Scientist: The site I'm looking at has a tryptophan on one of its strands. It belongs to a DUF3127 domain-containing protein, perhaps shown only in part.

The target sequence: MDLVLNCKVKKVGQLQTGTSKAGNPWQKRNLLVEEIGSMYAKEVYFYVMGNLCDLQLKEGDTITAHLEIRAREYQGKYYNEVGCFKIDMPQLAQAPAPAPSPAPAQPERRDDLPF

The starting nanobody: QVQLQESGGGLVEAGGSLRLSCLGSGLTYGFFLMGWFRQAPGKEREFVASIYRYGDSTNYADSVKGRFTISRDNAKNTVYLQMSSLKPEDTAVYYCAGDKDIYSSVWGQGTQVTVSS

Predicted structure:
């Protein structure tokens, strides 16, 4: 299940580091984001791990987050975990910041349609 | 039931190569981290390498950097350790371990690697 969220970064959590019970080193960072394109935009909270923690995200950055939701049991109760395994930053990955107003200011959906 | 099984160990001459495999069953997508550890006779178990569930974020012990490469194939539920430029001090039982979270881990039974000089 791959959930894709176009969102704006609202808060970048502090880097958390540690060693798992097995002894594997880990790093984690929580992100608070706000969805883009919704009349009543919702906030979403998820984490990134590993090298995704090293993306120098800032409040206001626009990203496409690829999320995975899975159940986690703790002390006999179930919780949903929301983890992010991939982040796309088209503005940073593709072009310098002053991306010329692309000639087509079109709905993004049109670019994704198979026509 | 979650299980991990190592394979690929054996006897190899110094300077040689081996590839270890860790096959997971029962719970593949629940592991945040998969790692390799080793224990030589009379020594404590030590970390060797780990890989995050998603992609190319890896960690290595200093003693194996540049010689060992960890990788994964999610379609086969398998994590690999490619060992190269092996030295006699790499002789150990190698264990695979998966972390379901930072508090819960599953261990394999181990595979022997012996490097002759």
């Amino acid at each position: 299940m791959d959930l894709v969220l176009n969102c704006k970064v609202k808060k970048v959590g502090q880097l958390q580091t540690g060693t798992s019970k097995a002894g594997n080193p880990w790093q984690k960072r929580n992100l608070l984001v706000e969805e883009i394109g919704s009349m009543y935009a919702k906030e979403v909270y998820f984490y990134v791990m590993g090298n995704l923690c090293d993306l120098q995200l800032k409040e206001g950055d626009t990203i496409t987050a690829h999320l995975e939701i899975r159940a986690r049991e703790y002390q006999g109760k179930y919780y949903n975990e929301v983890g992010c395994f991939k982040i796309d930053m088209p503005q940073l990955a593709q072009a310098p910041a002053p991306a010329p107003s692309p000639a087509p200011a079109q709905p993004e959906r049109r670019d994704d349609l198979p026509f | 039931q979650v299980q991990l099984q190592e394979s690929g160990g054996g006897l190899v001459e110094a300077g040689g190569s081996l590839r270890l495999s860790c096959l997971g069953s029962g719970l593949t997508y629940g592991f945040f981290l998969m790692g390799w550890f080793r224990q030589a006779p009379g020594k404590e178990r030590e970390f060797v390498a780990s890989i995050y569930r998603y992609g190319d974020s890896t960690n290595y012990a200093d003693s194996v950097k540049g010689r060992f490469t960890i990788s994964r194939d999610n379609a086969k539920n398998t994590v690999y350790l490619q060992m190269s430029s092996l030295k006699p001090e790499d002789t150990a039982v190698y264990y695979c371990a998966g972390d379901k979270d930072i508090y819960s881990s599953v261990w394999g039974q181990g595979t022997q690697v012996t490097v002759s000089s």

Colleague: That is target Trp26, numbering sequentially along each chain rather than by an antibody scheme. Every structure and binding change here is computed, with no measurement to confirm it. The mutated residues are always the binder's.

Scientist: The first candidate is Ile102→His in CDR3. The isoleucine rests against target Trp26 and makes a backbone hydrogen bond with target Lys21. Is the variant a stronger binder?

Colleague: No, it's predicted to be weaker, so we keep the starting design. It has no reliable pose, but a polar ring may suit the tryptophan less well than a hydrocarbon does.

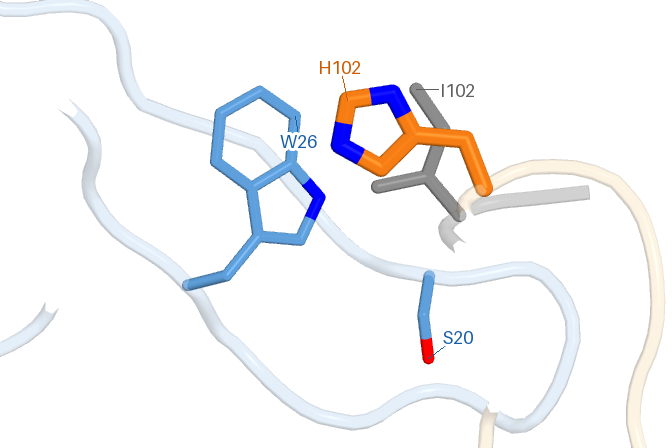
Ile102→His overlaid on the earlier pose near target Ser20 and Trp26, with the old side chain gray, the new one orange and the target blue. Each close-up shows one of several predicted models, with close polar atoms joined by dashes; a bond that most other predictions lack is treated as absent in the text.

Scientist: Take Ile102→Pro with Tyr54→Leu in CDR2. The tyrosine hydrogen-bonds to target Glu68 and lies against it and Phe85. Does the pair hurt binding?

Colleague: No, it's predicted to help, and this becomes the working design. Leu54 gives up the hydrogen bond but nestles among target Tyr47, Glu68, Gly83, Cys84 and Phe85. Pro102 keeps the isoleucine's contacts, and binder Phe32 now reaches target Trp26. Better nonpolar fit or a stiffer CDR3 could be responsible.

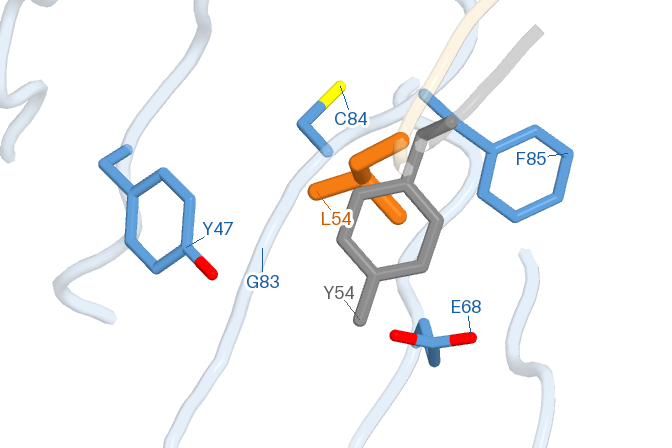
Tyr54→Leu, with the old binder overlaid on the new pose, among target Tyr47, Glu68, Gly83, Cys84 and Phe85.

Scientist: Now Pro102→Asp with Leu33→Asp in CDR1. Both old residues touch target Trp26, and the leucine also meets Asn24. Stronger, weaker or no change?

Colleague: Much weaker in the prediction, so both are dropped. No dependable pose emerges. Two carboxylates beside the tryptophan would probably be costly to strip of water.

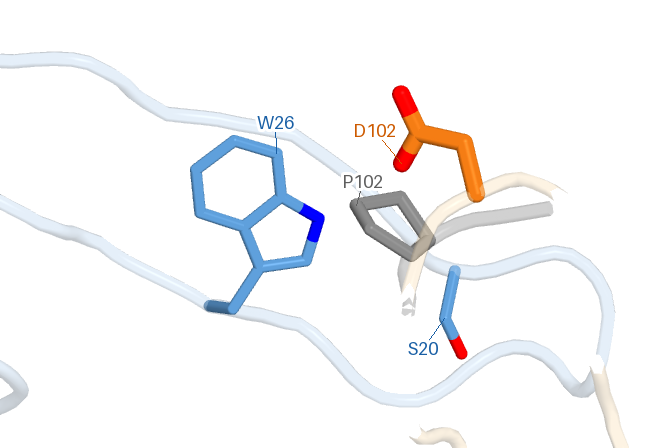
Pro102→Asp overlaid on the earlier pose near target Ser20 and Trp26.

Scientist: Binder Tyr52, in CDR2, lies against target Trp26, Met49 and Gly50 and hydrogen-bonds to the Gln27 backbone. Does Tyr52→Ile make a better binder?

Colleague: No, a far worse one, as modelled, so tyrosine stays. The pose is uncertain, but isoleucine has neither the broad ring nor the hydroxyl this spot seems to need.

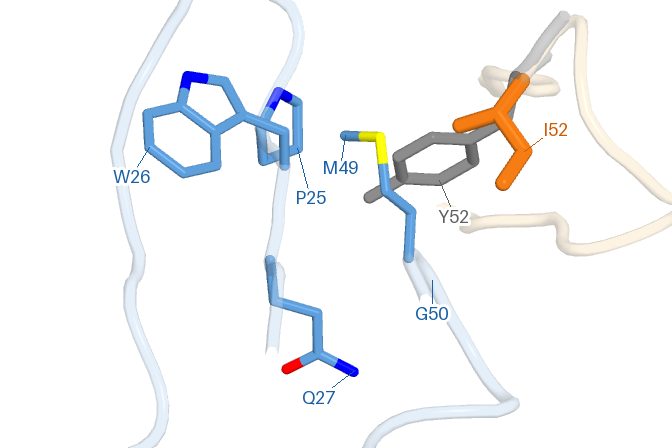
Tyr52→Ile near target Trp26, Gln27, Met49 and Gly50.

Scientist: CDR2's Ser57 touches target Gly50 and Asn51, while CDR3's Ser105 touches target Ala22. They hydrogen-bond to the Asn51 and Ala22 backbones, respectively. With Ser57→Trp and Ser105→Asp, do we lose affinity?

Colleague: Yes, predicted affinity falls sharply, and both serines stay. The model can't place this candidate convincingly. Bulk or charge so near the target backbone may be the trouble.

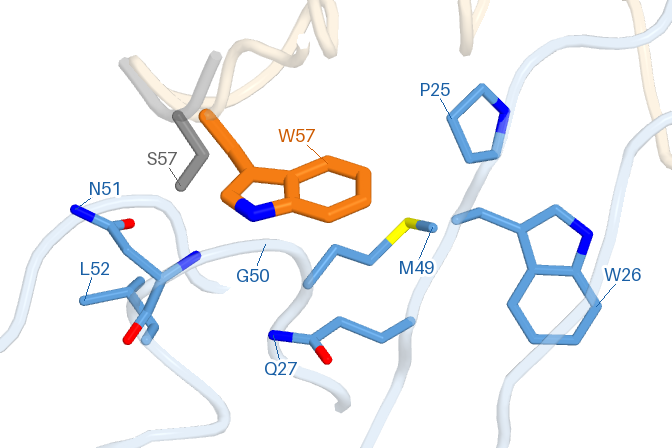
Ser57→Trp near target Met49, Gly50, Asn51 and Leu52.

Scientist: In CDR1, Tyr29 only grazes target Arg70 and Ala71. Is Tyr29→Asp a stronger binder?

Colleague: Yes, it's predicted to be stronger, and it joins the working design. Asp29 hydrogen-bonds through its backbone to target Arg70. No salt bridge appears, though negative charge plausibly suits the neighborhood of target Arg70 and Arg72.

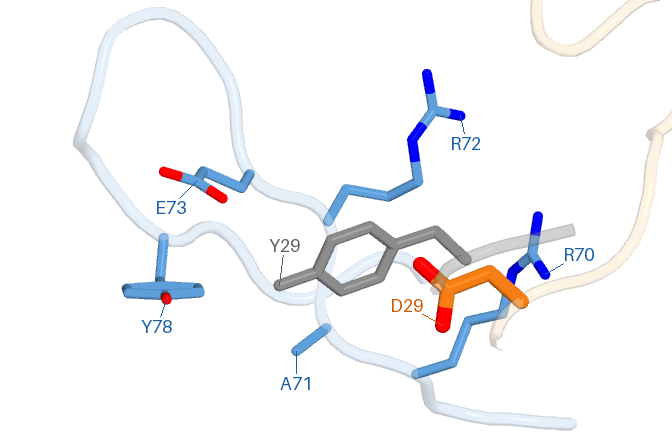
Tyr29→Asp near target Arg70, Ala71 and Arg72.

Scientist: Consider Gly30→Leu in CDR1 and Tyr103→Arg in CDR3. The old residues just brush target Arg70 and Lys21, respectively. Do these mutations hurt binding?

Colleague: Yes, they're expected to, so neither is kept. Both contacts remain faint and don't explain the loss, though arginine near the lysine might be repelled.

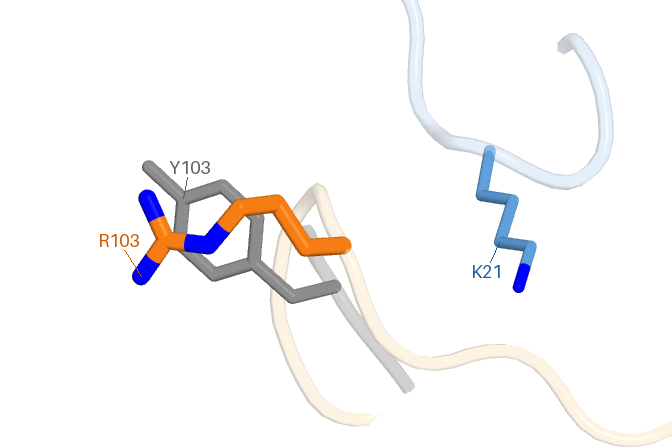
Tyr103→Arg near target Lys21.

Scientist: Try Gly30→Ser, by target Arg70, with Leu33→Gln, where the leucine meets target Asn24 and Trp26. Is that stronger, weaker or unchanged?

Colleague: Stronger, by the computation, and both are carried forward. Ser30 still only skims the arginine. Gln33 leaves the tryptophan but stays against target Asn24 and hydrogen-bonds to its backbone. That bond is a plausible cause, although the two mutations aren't separated.

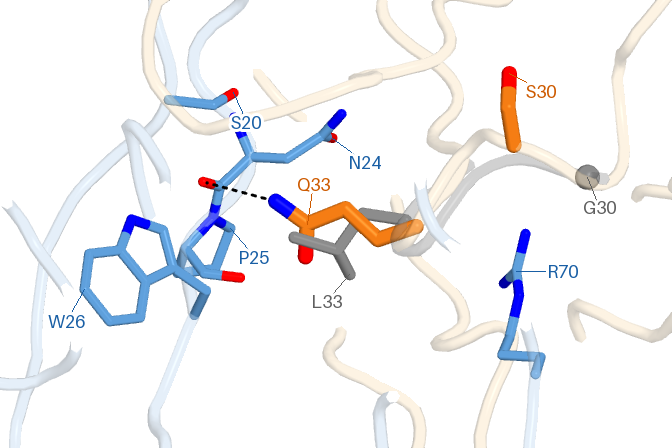
Leu33→Gln and Gly30→Ser near target Asn24, Trp26 and Arg70.

Scientist: Ser105 sits against target Ala22, bonded to its backbone. Does Ser105→Phe make a better binder?

Colleague: No, a much worse one in the model, and serine stays. There's no trustworthy pose. Phenylalanine can't make the side-chain hydrogen bond and probably crowds the target's loop.

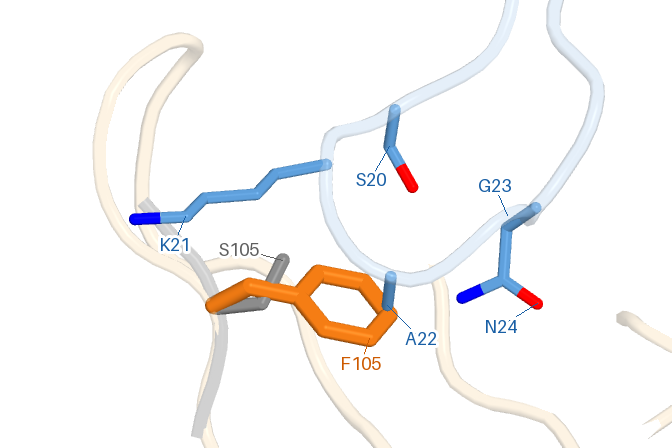
Ser105→Phe overlaid on the earlier pose near target Lys21, Ala22 and Gly23.

Scientist: Lys100 in CDR3 has no lasting contact with the target. If we make Lys100→Tyr, do we lose affinity?

Colleague: No, predicted affinity holds about level. The tyrosine finds no partner either, and the working design stands.

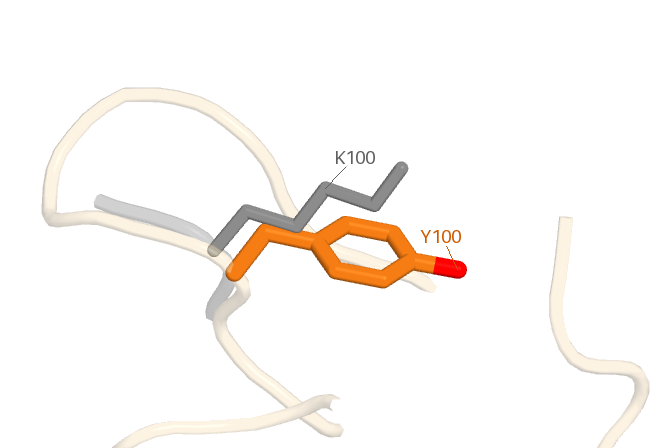
Lys100→Tyr, with no target residue close enough to draw.

Scientist: What about Tyr103→Asp with Ser104→Thr in CDR3? The tyrosine grazes target Lys21 and Pro114, and the serine has no regular partner. Is this candidate stronger?

Colleague: No, it's expected to bind about as well, so it isn't adopted. Asp103 only brushes the lysine, forming no salt bridge, and Thr104 stays unengaged.

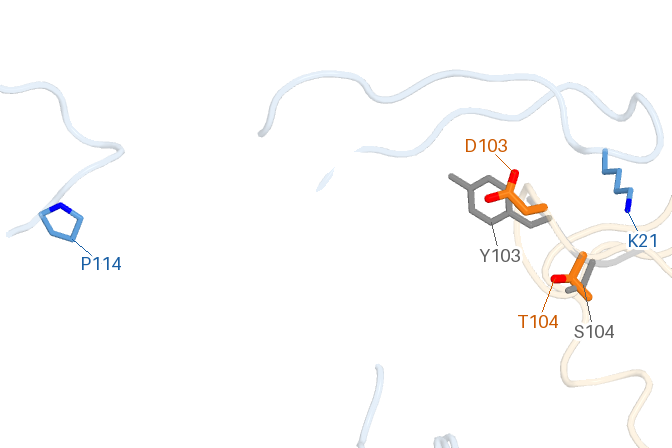
Tyr103→Asp and Ser104→Thr near target Lys21 and Pro114.

Scientist: Take Asp101→Ser with Pro102→Ile. The aspartate skims target Arg72, Pro114 and Phe115. The proline, still bonded to target Lys21, touches Trp26 and Phe115. Does this hurt binding?

Colleague: Yes, badly, in the prediction, so both are dropped. Ser101 makes no steady contact. Ile102 keeps the backbone bond and target Trp26 but loses Phe115, while binder Phe32 slips off the tryptophan. Proline may organize this cluster, though the lost charge could also matter.

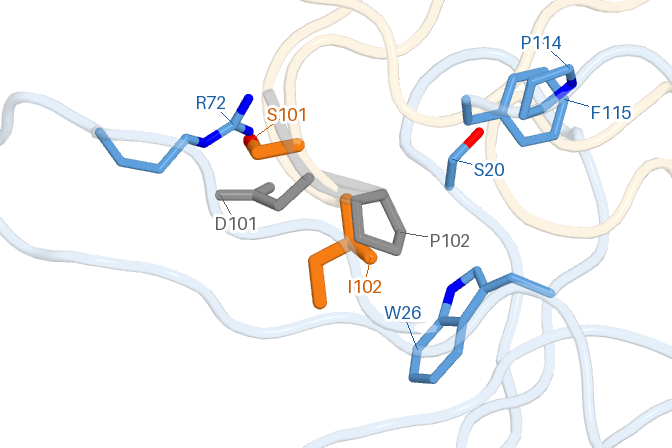
Pro102→Ile and Asp101→Ser near target Trp26, Arg72, Pro114 and Phe115.

Scientist: CDR1's Phe32 touches target Trp26, Met49 and Phe115, and Leu54 fills the patch around target Cys84. Where does Phe32→Tyr with Leu54→Tyr fall: stronger, weaker or no change?

Colleague: Far weaker, as computed, and neither is kept. Tyr32 retains only target Met49, and Tyr54 only Phe85. The hydrogen bonds from binder Asp29 and Gln33 also vanish, suggesting that one or both larger side chains unseat the binder.

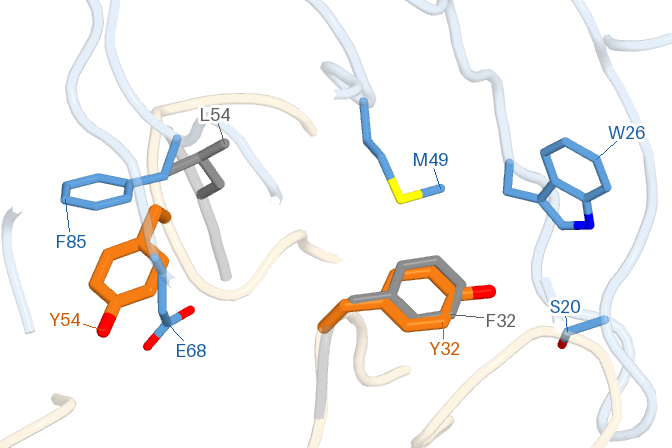
Leu54→Tyr and Phe32→Tyr, with the old binder overlaid on the new pose, near target Trp26, Met49, Glu68 and Phe85.

Scientist: Asp56 in CDR2 has no consistent target contact. Does Asp56→Gly make a better binder?

Colleague: No, the prediction is much the same, and aspartate stays. Glycine doesn't engage the target either.

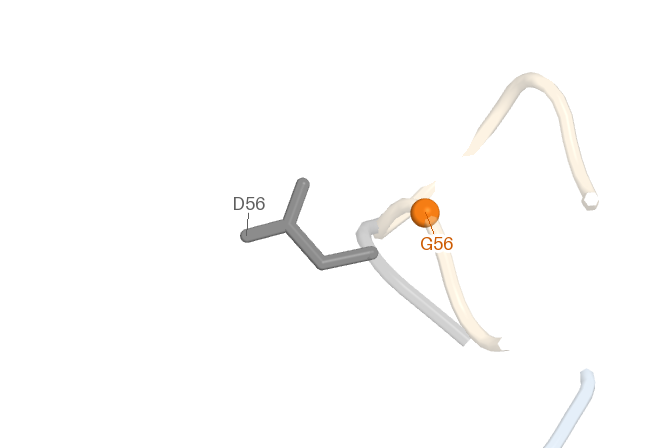
Asp56→Gly, with no target residue close enough to draw.

Scientist: If we make Ser104→Thr alone, at that unpartnered CDR3 position, do we lose affinity?

Colleague: No, modelled affinity is essentially kept, and we stay with serine. Threonine again finds no partner, which suggests Tyr103→Asp was also roughly neutral.

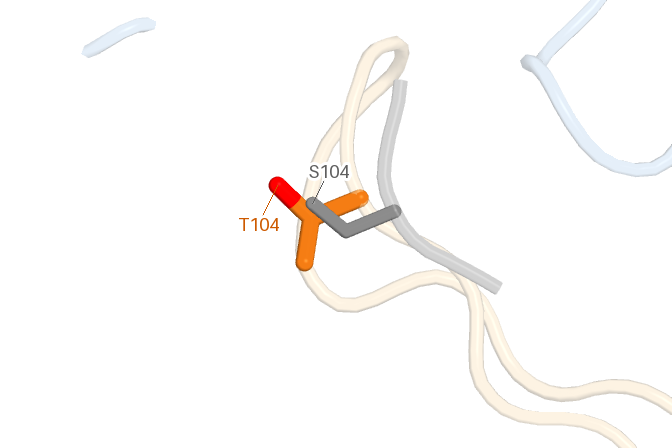
Ser104→Thr, with no target residue close enough to draw.

Scientist: Combine Ser50→Pro in CDR2 with Pro102→Ile. The serine touches target Asn24, and the proline touches Lys21, Trp26 and Phe115. Is that stronger?

Colleague: No, it's predicted to be much weaker, so neither goes forward. Pro50 meets target Pro25 instead, and Ile102 again loses Phe115. Binder Tyr52 leaves the tryptophan, and the Asp29 and Gln33 hydrogen bonds disappear. The new proline may distort the backbone, but the isoleucine could share the blame.

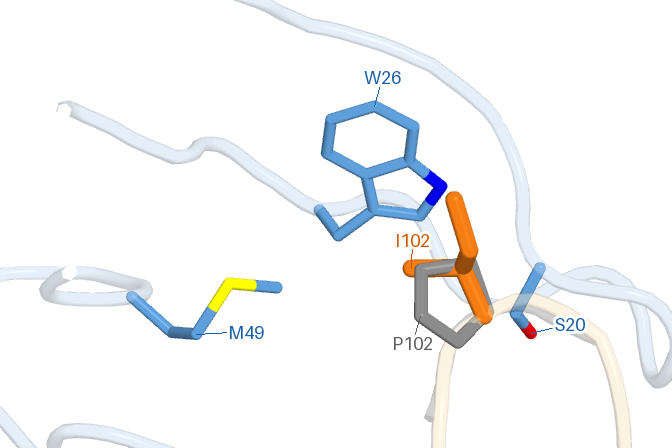
Pro102→Ile, with the old binder overlaid on the new pose, near target Ser20, Trp26 and Met49.

Scientist: In CDR2, Gly55 grazes target Phe85, and Ser57 holds target Gly50 and Asn51. Does Gly55→Ser with Ser57→Gly hurt binding?

Colleague: Yes, the computed loss is large, and both are rejected. Ser55 reaches target Leu52, but Gly57 loses the hydrogen bond and only brushes Asn51. Binder Leu54 also leaves target Cys84. Either mutation might reshape the turn.

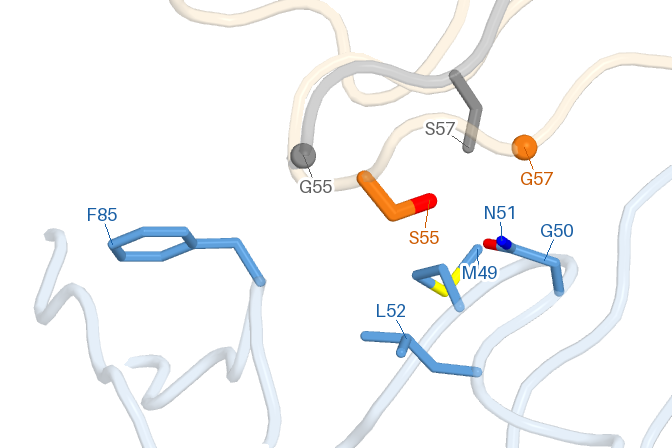
Ser57→Gly and Gly55→Ser near target Gly50, Asn51, Leu52 and Phe85.

Scientist: Which design is best overall?

Colleague: The one carrying Tyr29→Asp, Gly30→Ser, Leu33→Gln, Tyr54→Leu and Ile102→Pro. It's predicted to bind far better than the start, with a confidently modelled interface.

Its sequence: QVQLQESGGGLVEAGGSLRLSCLGSGLTDSFFQMGWFRQAPGKEREFVASIYRLGDSTNYADSVKGRFTISRDNAKNTVYLQMSSLKPEDTAVYYCAGDKDPYSSVWGQGTQVTVSS

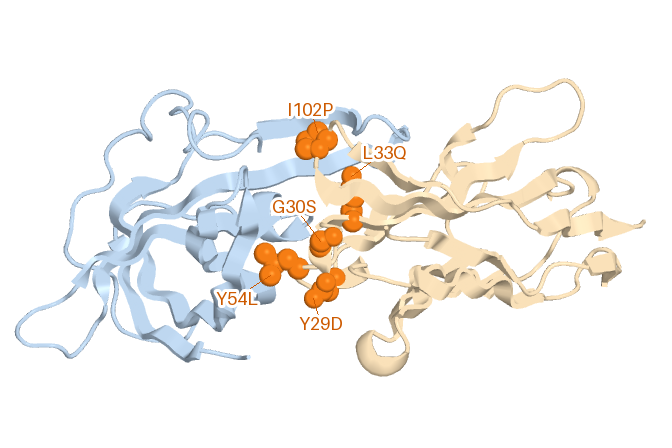
The final complex, with the target pale blue, the binder pale orange and the changed side chains as orange spheres.

Scientist: So what does this target want?

Colleague: The predictions favor surrounding target Trp26 with binder Phe32, Tyr52 and Pro102, and fitting a compact, nonpolar Leu54 beside target Phe85. They favor polar partners for exposed backbone: binder Gln33 for target Asn24, and small serines at 57 and 105 for target Asn51 and Ala22. Binder Asp29 suits target Arg70, and binder Arg53 forms a salt bridge with target Glu68.

Binder Asp99 hydrogen-bonds to target Ser20 and Asn24, and framework Phe37, Phe47 and Trp107 cradle the target from Ala22 to Pro25, though none of these is varied. Binder positions 56, 100 and 104 seem to matter little. The predictions argue against losing Tyr52 or enlarging Ser105 and, less cleanly because the mutations come in pairs, against carboxylates beside the tryptophan or replacing Ser57.